# Editing a nanobody against SpoVG

The target was SpoVG, a small bacterial protein annotated as a putative septation protein. The modelled binding site spanned several strands, their neighbouring loops and one side of a helix.

Target sequence: MEVTDVRVRKILTEGKMKAIVSVTLDNSFVIHDVKVVEGQNGLFVAMPSRKTPDGEYRDIAHPITASARELIQTAVLQAYAEAT

Starting nanobody: ELQLVESGGGLVQAGGSLTVSCAASGFTLSGYYTGWSRQAPGKERELVAYILYDEYTQYEDTVKGRFTISRDNAKNTLYLQMNSLKPEDTAMYYCARLHSRDVDAAYWGQGTQVTVSG

Both the structures and the outcomes here were computed, with a model's score for the interface standing in for an experiment. Each mutant was made from, and compared with, the parent sequence, meaning the best design up to that point. Residues are numbered sequentially along each chain, not by an antibody scheme, and all edits are to the binder.

## Mutant 1

Tyr53Asn, Asp54Ser and Tyr56Trp altered CDR2. Tyr53 had rested against target Asp59 and His62, Asp54 had formed a salt bridge with target Arg69, and Tyr56 had hydrogen-bonded to target Gln73.

The mutant ranked worse. It could not be placed reliably on the target, though losing the charge pair was one plausible cost.

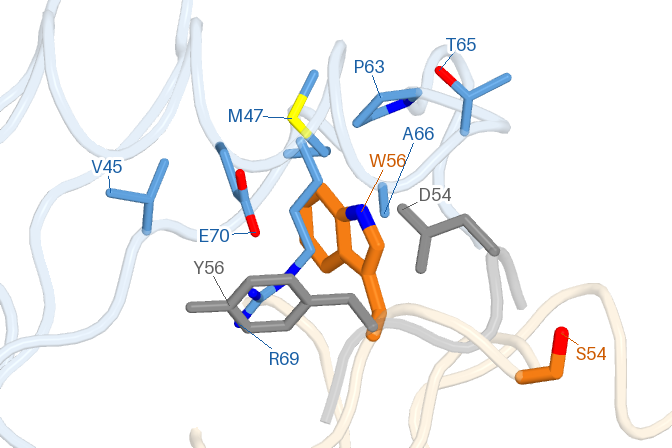
Tyr56Trp and Asp54Ser near target Thr65, Arg69 and Glu70, with old side chains in gray, new ones in orange and target residues in blue. In every panel, a dashed line is a polar contact in that particular model; the description keeps to bonds found in a majority of the models.

## Mutant 2

Tyr33Val changed a CDR1 ring that touched target Phe44 and hydrogen-bonded to target Asp59. Tyr53Phe took the hydroxyl off the ring beside target His62.

The pair was predicted to weaken binding. Its geometry was uncertain, but valine could supply neither the aromatic surface nor the hydroxyl of Tyr33, which may have mattered.

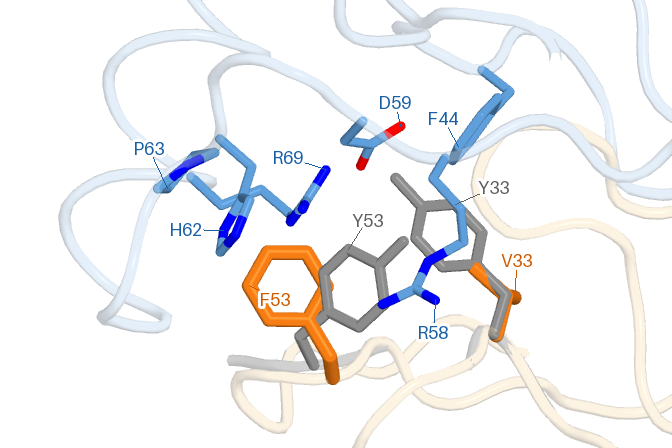
Tyr53Phe and Tyr33Val laid onto the parent's pose, near target Phe44, Asp59 and His62.

## Mutant 3

Tyr56Glu replaced a ring lying along target Arg69, Glu70 and Gln73. In CDR3, Arg101Phe replaced a hydrogen-bond partner of target Tyr57.

This was a predicted loss, with no dependable model of the complex. Glutamate may have been repelled by target Glu70, and phenylalanine lacks arginine's hydrogen-bond donors.

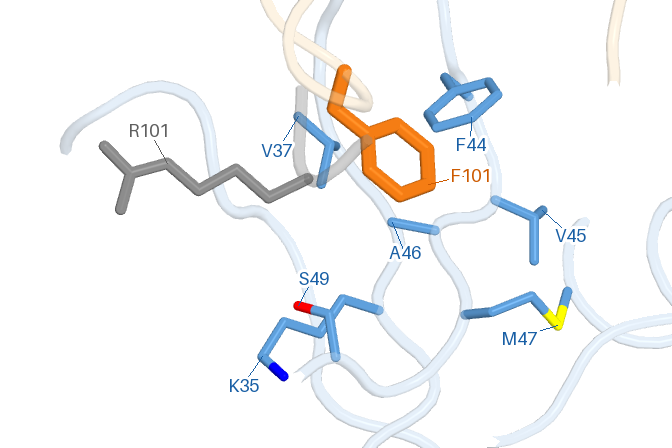
Arg101Phe overlaid on the parent's pose, with target Lys35, Phe44 and Ser49.

## Mutant 4

Glu55Asp, Gln58Arg and Ala106Leu came together. Glu55 had no consistent partner, Gln58 grazed target Asn41, and Ala106 just reached target Glu56.

The result was a large predicted gain, and this became the parent sequence. Binder Arg58 lay against target Asn41 and hydrogen-bonded to the backbone of target Asn41 and Leu43. Leu106 settled against target Glu56, while Asp55 only brushed target Ala66. Longer side chains at 58 and 106 probably closed gaps, although no edit was tested alone.

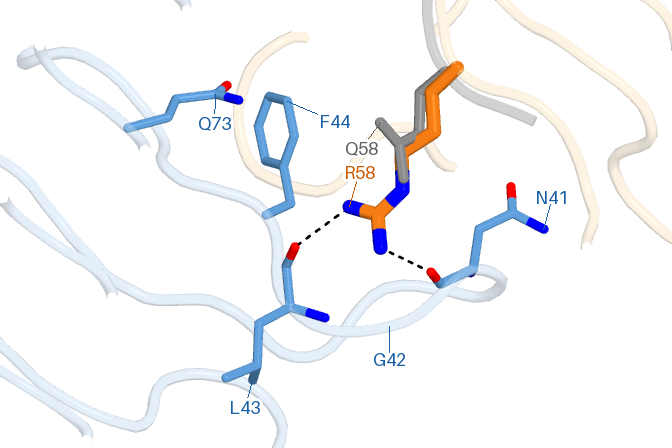
Gln58Arg beside target Asn41, Gly42 and Leu43.

## Mutant 5

Leu52Tyr enlarged a side chain touching target Arg69, and Arg58Thr shortened the one bonded to the backbone of target Asn41 and Leu43.

The mutant ranked far worse, and its position on the target was unresolved. Threonine was probably too short for those bonds, and tyrosine may have crowded the interface.

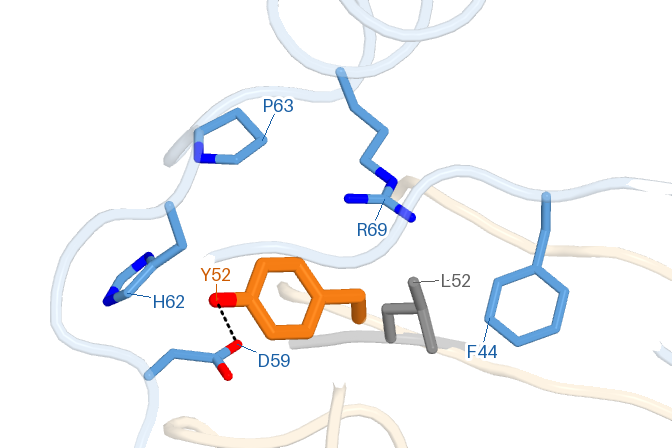
Leu52Tyr among target Phe44, His62 and Arg69.

## Mutant 6

Tyr53Leu, Tyr56Ile and Ser100Leu put aliphatic side chains at three hydrogen-bonding positions. Their respective target partners had been Asp59, Gln73 and the backbone of Tyr57.

This was a much poorer predicted binder. No trustworthy arrangement emerged, but none of the new side chains could hydrogen-bond, a likely handicap against these polar groups.

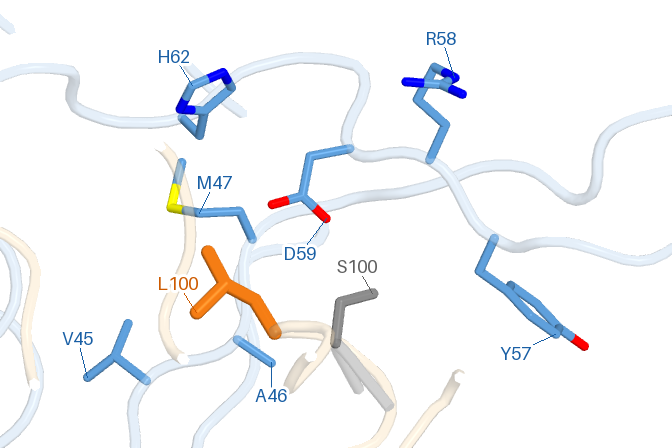
Ser100Leu near target Tyr57, Arg58 and Asp59.

## Mutant 7

Tyr53Gln replaced the ring contacting target Asp59 and His62. Ser100Glu replaced the serine bonded to the backbone of target Tyr57.

The pair was predicted to strengthen binding and was carried forward. Glu100 formed a salt bridge with target Arg58 and a hydrogen bond to the backbone of target Asp59, while Gln53 kept only glancing contacts. The new bonds apparently outweighed both the lost ring and the nearby negative charge of target Asp59.

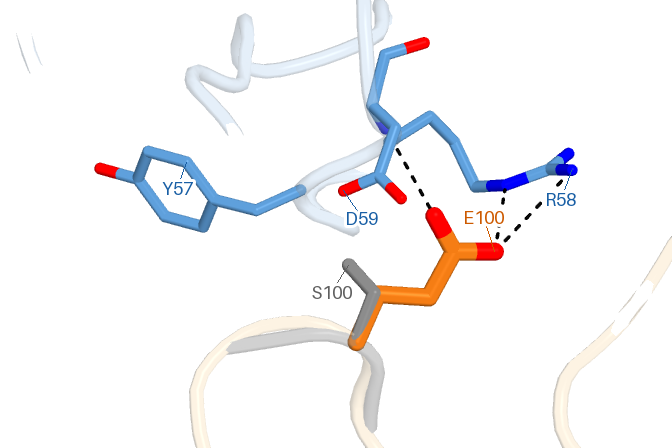
Ser100Glu alongside target Tyr57, Arg58 and Asp59.

## Mutant 8

The edits were Gly31Asp, Glu100Ser and Val103Leu. Gly31 had engaged target Arg58 through a backbone hydrogen bond, Glu100 had paired with that arginine's charge, and Val103 had touched target Phe44.

The mutant was inferior by the score. Asp31 and Leu103 preserved their predecessors' contacts, while Ser100 returned to the backbone of target Tyr57. The missing salt bridge was a likely cause, though binder Leu47 also stopped leaning on target Gln40.

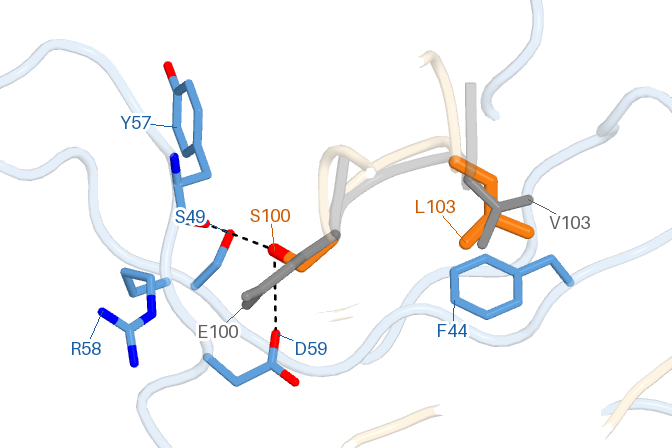
Glu100Ser and Val103Leu with target Phe44, Tyr57 and Arg58.

## Mutant 9

Val103Thr introduced a hydroxyl where valine met target Phe44. Tyr107Trp enlarged a ring that skimmed target Glu56.

Together they gave a predicted loss. Thr103 still met the phenylalanine, but Trp107 found no lasting contact. Threonine resembles valine in shape, so its polarity beside a hydrophobic ring may have contributed.

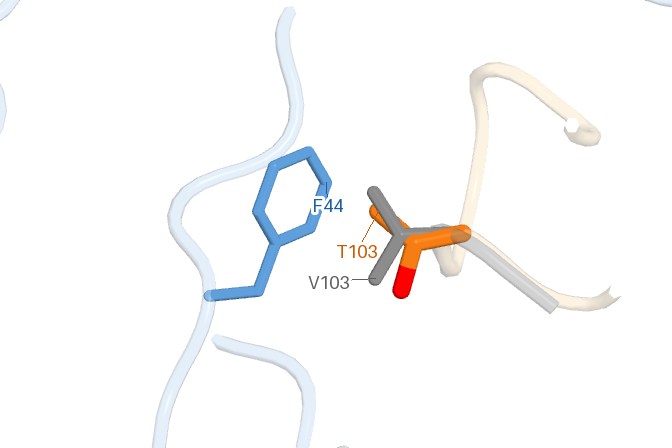
Val103Thr next to target Phe44.

## Mutant 10

Tyr32Trp changed a residue that lay against target Arg58 and hydrogen-bonded to it. Leu52Met changed a neighbour of target Arg69.

These edits were predicted to weaken binding greatly. Both kept their broad chemical class, hinting that shape mattered, but there was no reliable structure to explain the result.

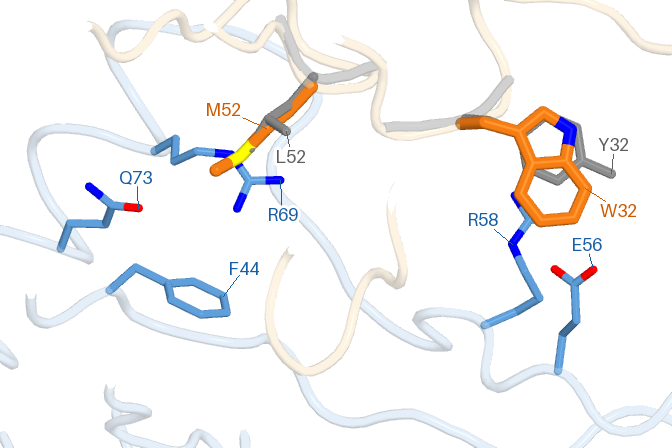
Tyr32Trp and Leu52Met with target Phe44, Arg58 and Arg69.

## Mutant 11

Asp102Trp and Ala105Pro both fell in CDR3. Asp102 had formed a salt bridge with target Lys16, whereas Ala105 had no regular contact.

The mutant ranked better and became the parent sequence. Trp102 spread across target Lys16, Met17 and Val37, and Pro105 lightly touched target Gln40. Elsewhere, binder Leu52 reached target Phe44, and binder Arg101 bonded to target Ser49 while approaching the like charge of target Lys35. Covering nonpolar surface may have repaid the lost salt bridge, and proline may have stiffened the loop.

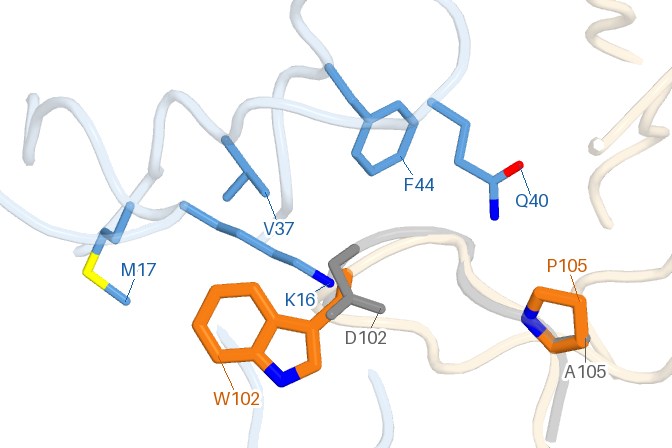
Asp102Trp and Ala105Pro with target Lys16, Met17, Val37 and Gln40.

## Mutant 12

Leu52Asn, Arg58Gly and Glu100Ser were combined. Leu52 had contacted target Phe44 and Arg69, binder Arg58 had bonded to target Asn41 and Leu43, and Glu100 had paired with the target's own Arg58.

A large predicted loss followed, and the model settled on no clear binding mode. Giving up nonpolar contact, backbone bonds and a salt bridge at once was probably too much.

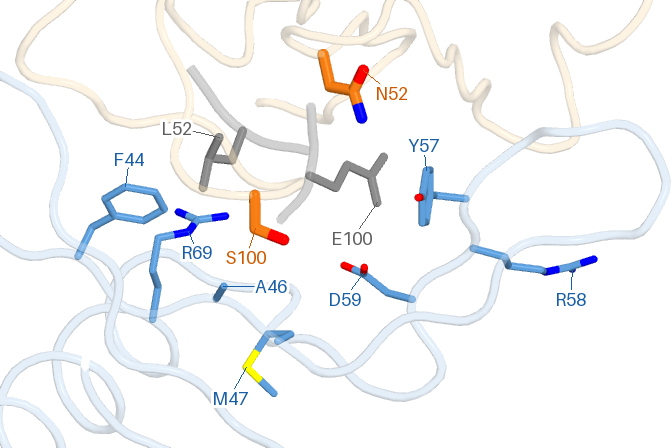
Glu100Ser and Leu52Asn near target Phe44, Arg58 and Arg69.

## Mutant 13

Gly31Glu, His99Leu and Leu106Arg changed residues that contacted target Arg58, Tyr57 and Glu56, respectively.

The mutant was far inferior by the score. Two edits offered charges opposite to their target neighbours, yet no convincing complex formed in the model. The longer side chains may not have fitted, or the histidine ring may have been missed.

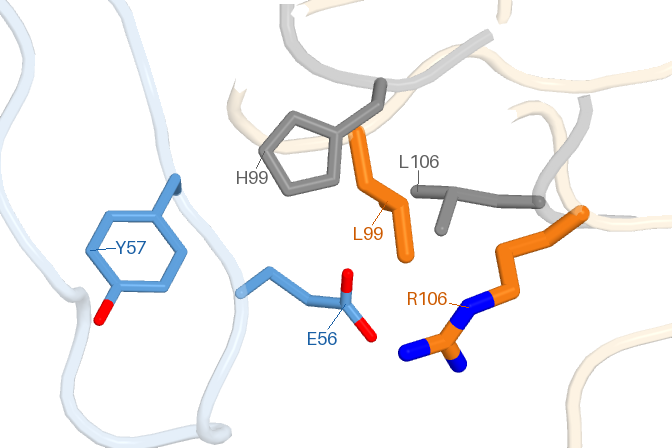
Leu106Arg and His99Leu beside target Glu56 and Tyr57.

## Mutant 14

Arg58Asn shortened the binder's link to target Asn41 and Leu43. Glu100Ser replaced the partner of target Arg58, and Val103Leu enlarged a contact with target Phe44.

This was a poorer predicted binder. Asn58 had no stable hold on the target, and Ser100 bonded to the backbone of target Tyr57 with no salt bridge. Leu103 stayed on target Phe44, so the lost polar contacts seemed the likelier explanation.

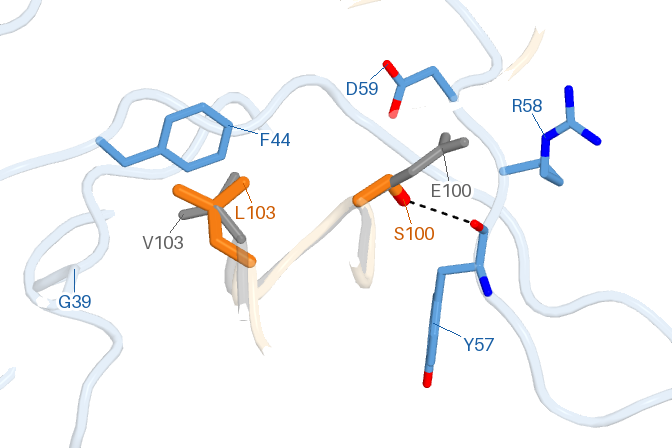
Glu100Ser and Val103Leu near target Phe44, Arg58 and Asp59.

## Mutant 15

Asp54Pro and Asp55Thr replaced adjacent CDR2 acids. Asp54 had a salt bridge with target Arg69 and a backbone-to-backbone hydrogen bond with target Ala66, which Asp55 only grazed.

The pair ranked far worse and could not be positioned with confidence. Proline has neither a charge nor a backbone NH, and it restricts loop shape, so it could have disrupted both interactions.

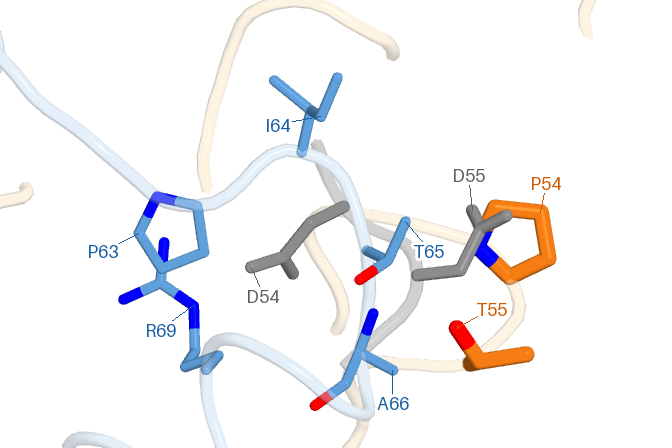
Asp54Pro and Asp55Thr laid onto the parent's pose, by target Thr65, Ala66 and Arg69.

## Mutant 16

Arg101Trp replaced a residue that touched target Tyr57, bonded to target Ser49 and sat near the positive target Lys35. Val103Leu again changed the contact with target Phe44.

The predicted loss was large, and the new contacts remained uncertain. Any relief from charge repulsion may have been outweighed by added bulk and the lost hydrogen bond.

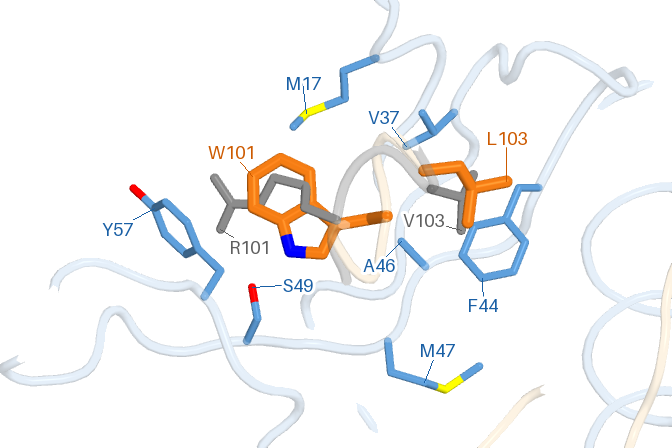
Arg101Trp and Val103Leu overlaid on the parent's pose, with target Phe44, Ser49 and Tyr57.

## Mutant 17

Arg97Leu, Glu100Asp and Leu106Phe altered CDR3. Arg97 and Glu100 had formed salt bridges with target Glu56 and Arg58, respectively, and Leu106 had rested on target Glu56.

The mutant was a much poorer predicted binder. Leu97 made no persistent contact, and Asp100 kept its bond to the backbone of target Asp59 but stayed near that residue's charge without a salt bridge. Phe106 still touched target Glu56, while binder Gly31 and Tyr107 lost hydrogen bonds. Breaking both charge pairs probably explained much of the drop.

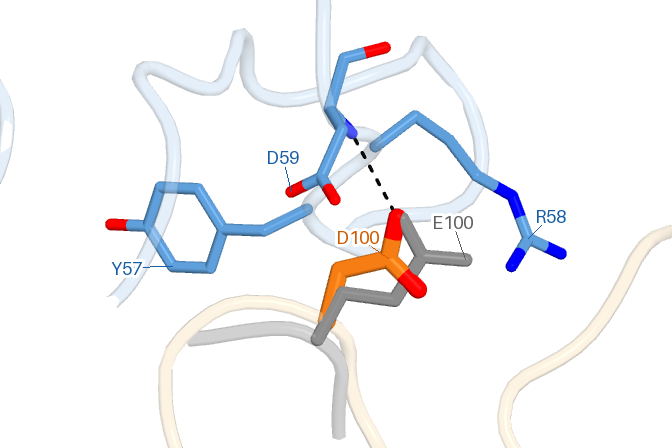
Glu100Asp beside target Tyr57, Arg58 and Asp59.

## Mutant 18

Asp54Glu and Glu100Ser changed the partners of target Arg69 and Arg58. Trp102Asn replaced the ring covering target Lys16, Met17 and Val37.

The mutant ranked far worse. Glu54 retained the salt bridge but lost the backbone bond to target Ala66. Ser100 gave up its charge pair, and Asn102 only skimmed target Val37, Gly39 and Phe44. These separate losses probably added up.

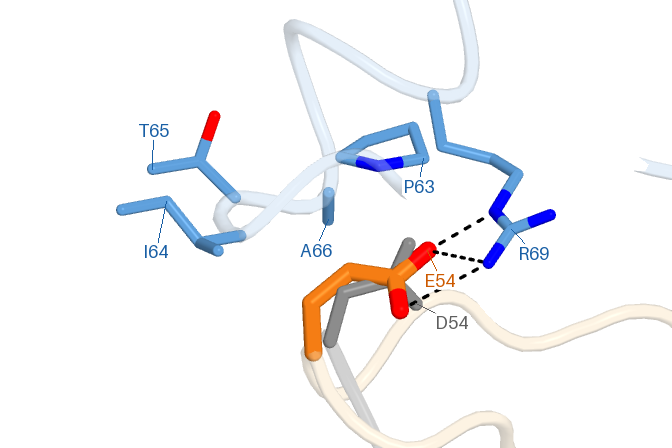
Asp54Glu among target Ile64, Thr65, Ala66 and Arg69.

## The best design and what SpoVG wants

Mutant 11 was the best overall and ranked far better than the start, with a moderately confident predicted interface. It carried Tyr53Gln, Glu55Asp, Gln58Arg, Ser100Glu, Asp102Trp, Ala105Pro and Ala106Leu.

Final sequence: ELQLVESGGGLVQAGGSLTVSCAASGFTLSGYYTGWSRQAPGKERELVAYILQDDYTRYEDTVKGRFTISRDNAKNTLYLQMNSLKPEDTAMYYCARLHERWVDPLYWGQGTQVTVSG

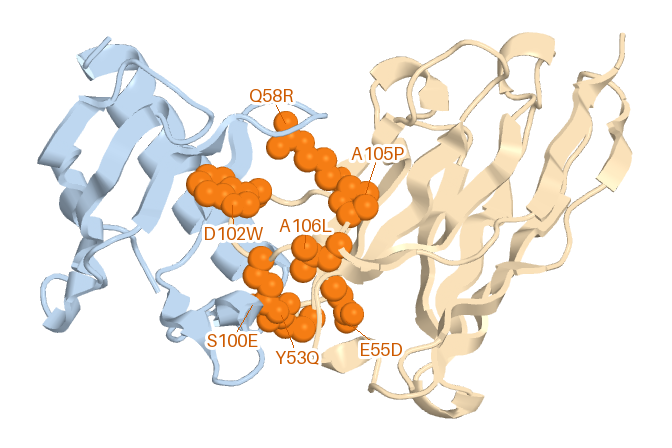
The whole final complex, with the target in pale blue, the binder in pale orange and side chains that differ from the start as orange spheres.

Because edits always came in groups, preferences at single positions are inferences. In CDR1 and CDR2, the predictions favored tyrosines at 32, 33 and 56, each offering both a ring and a hydrogen bond. They also favored leucine at 52 against target Phe44 and Arg69, aspartate at 54 for target Arg69 and Ala66, and a long hydrogen-bond donor, arginine, at 58 to reach the backbone of target Asn41 and Leu43.

In CDR3, they favored complementary charges with enough reach: binder Arg97 for target Glu56, and binder Glu100 for target Arg58. Binder Arg101 served target Ser49 and Tyr57, and the unedited Asp104 paired with target Lys16. Hydrophobic side chains suited particular spots, with Trp102 over target Met17 and Val37, Val103 on target Phe44, and Leu106 alongside target Glu56.

The predictions argued against replacing hydrogen-bonding residues wholesale with hydrophobic ones, shortening binder positions 58, 100 or 102, and putting proline at 54. Even conservative swaps appeared in large predicted losses, so the favored side chains matched this surface in length and shape as well as in charge.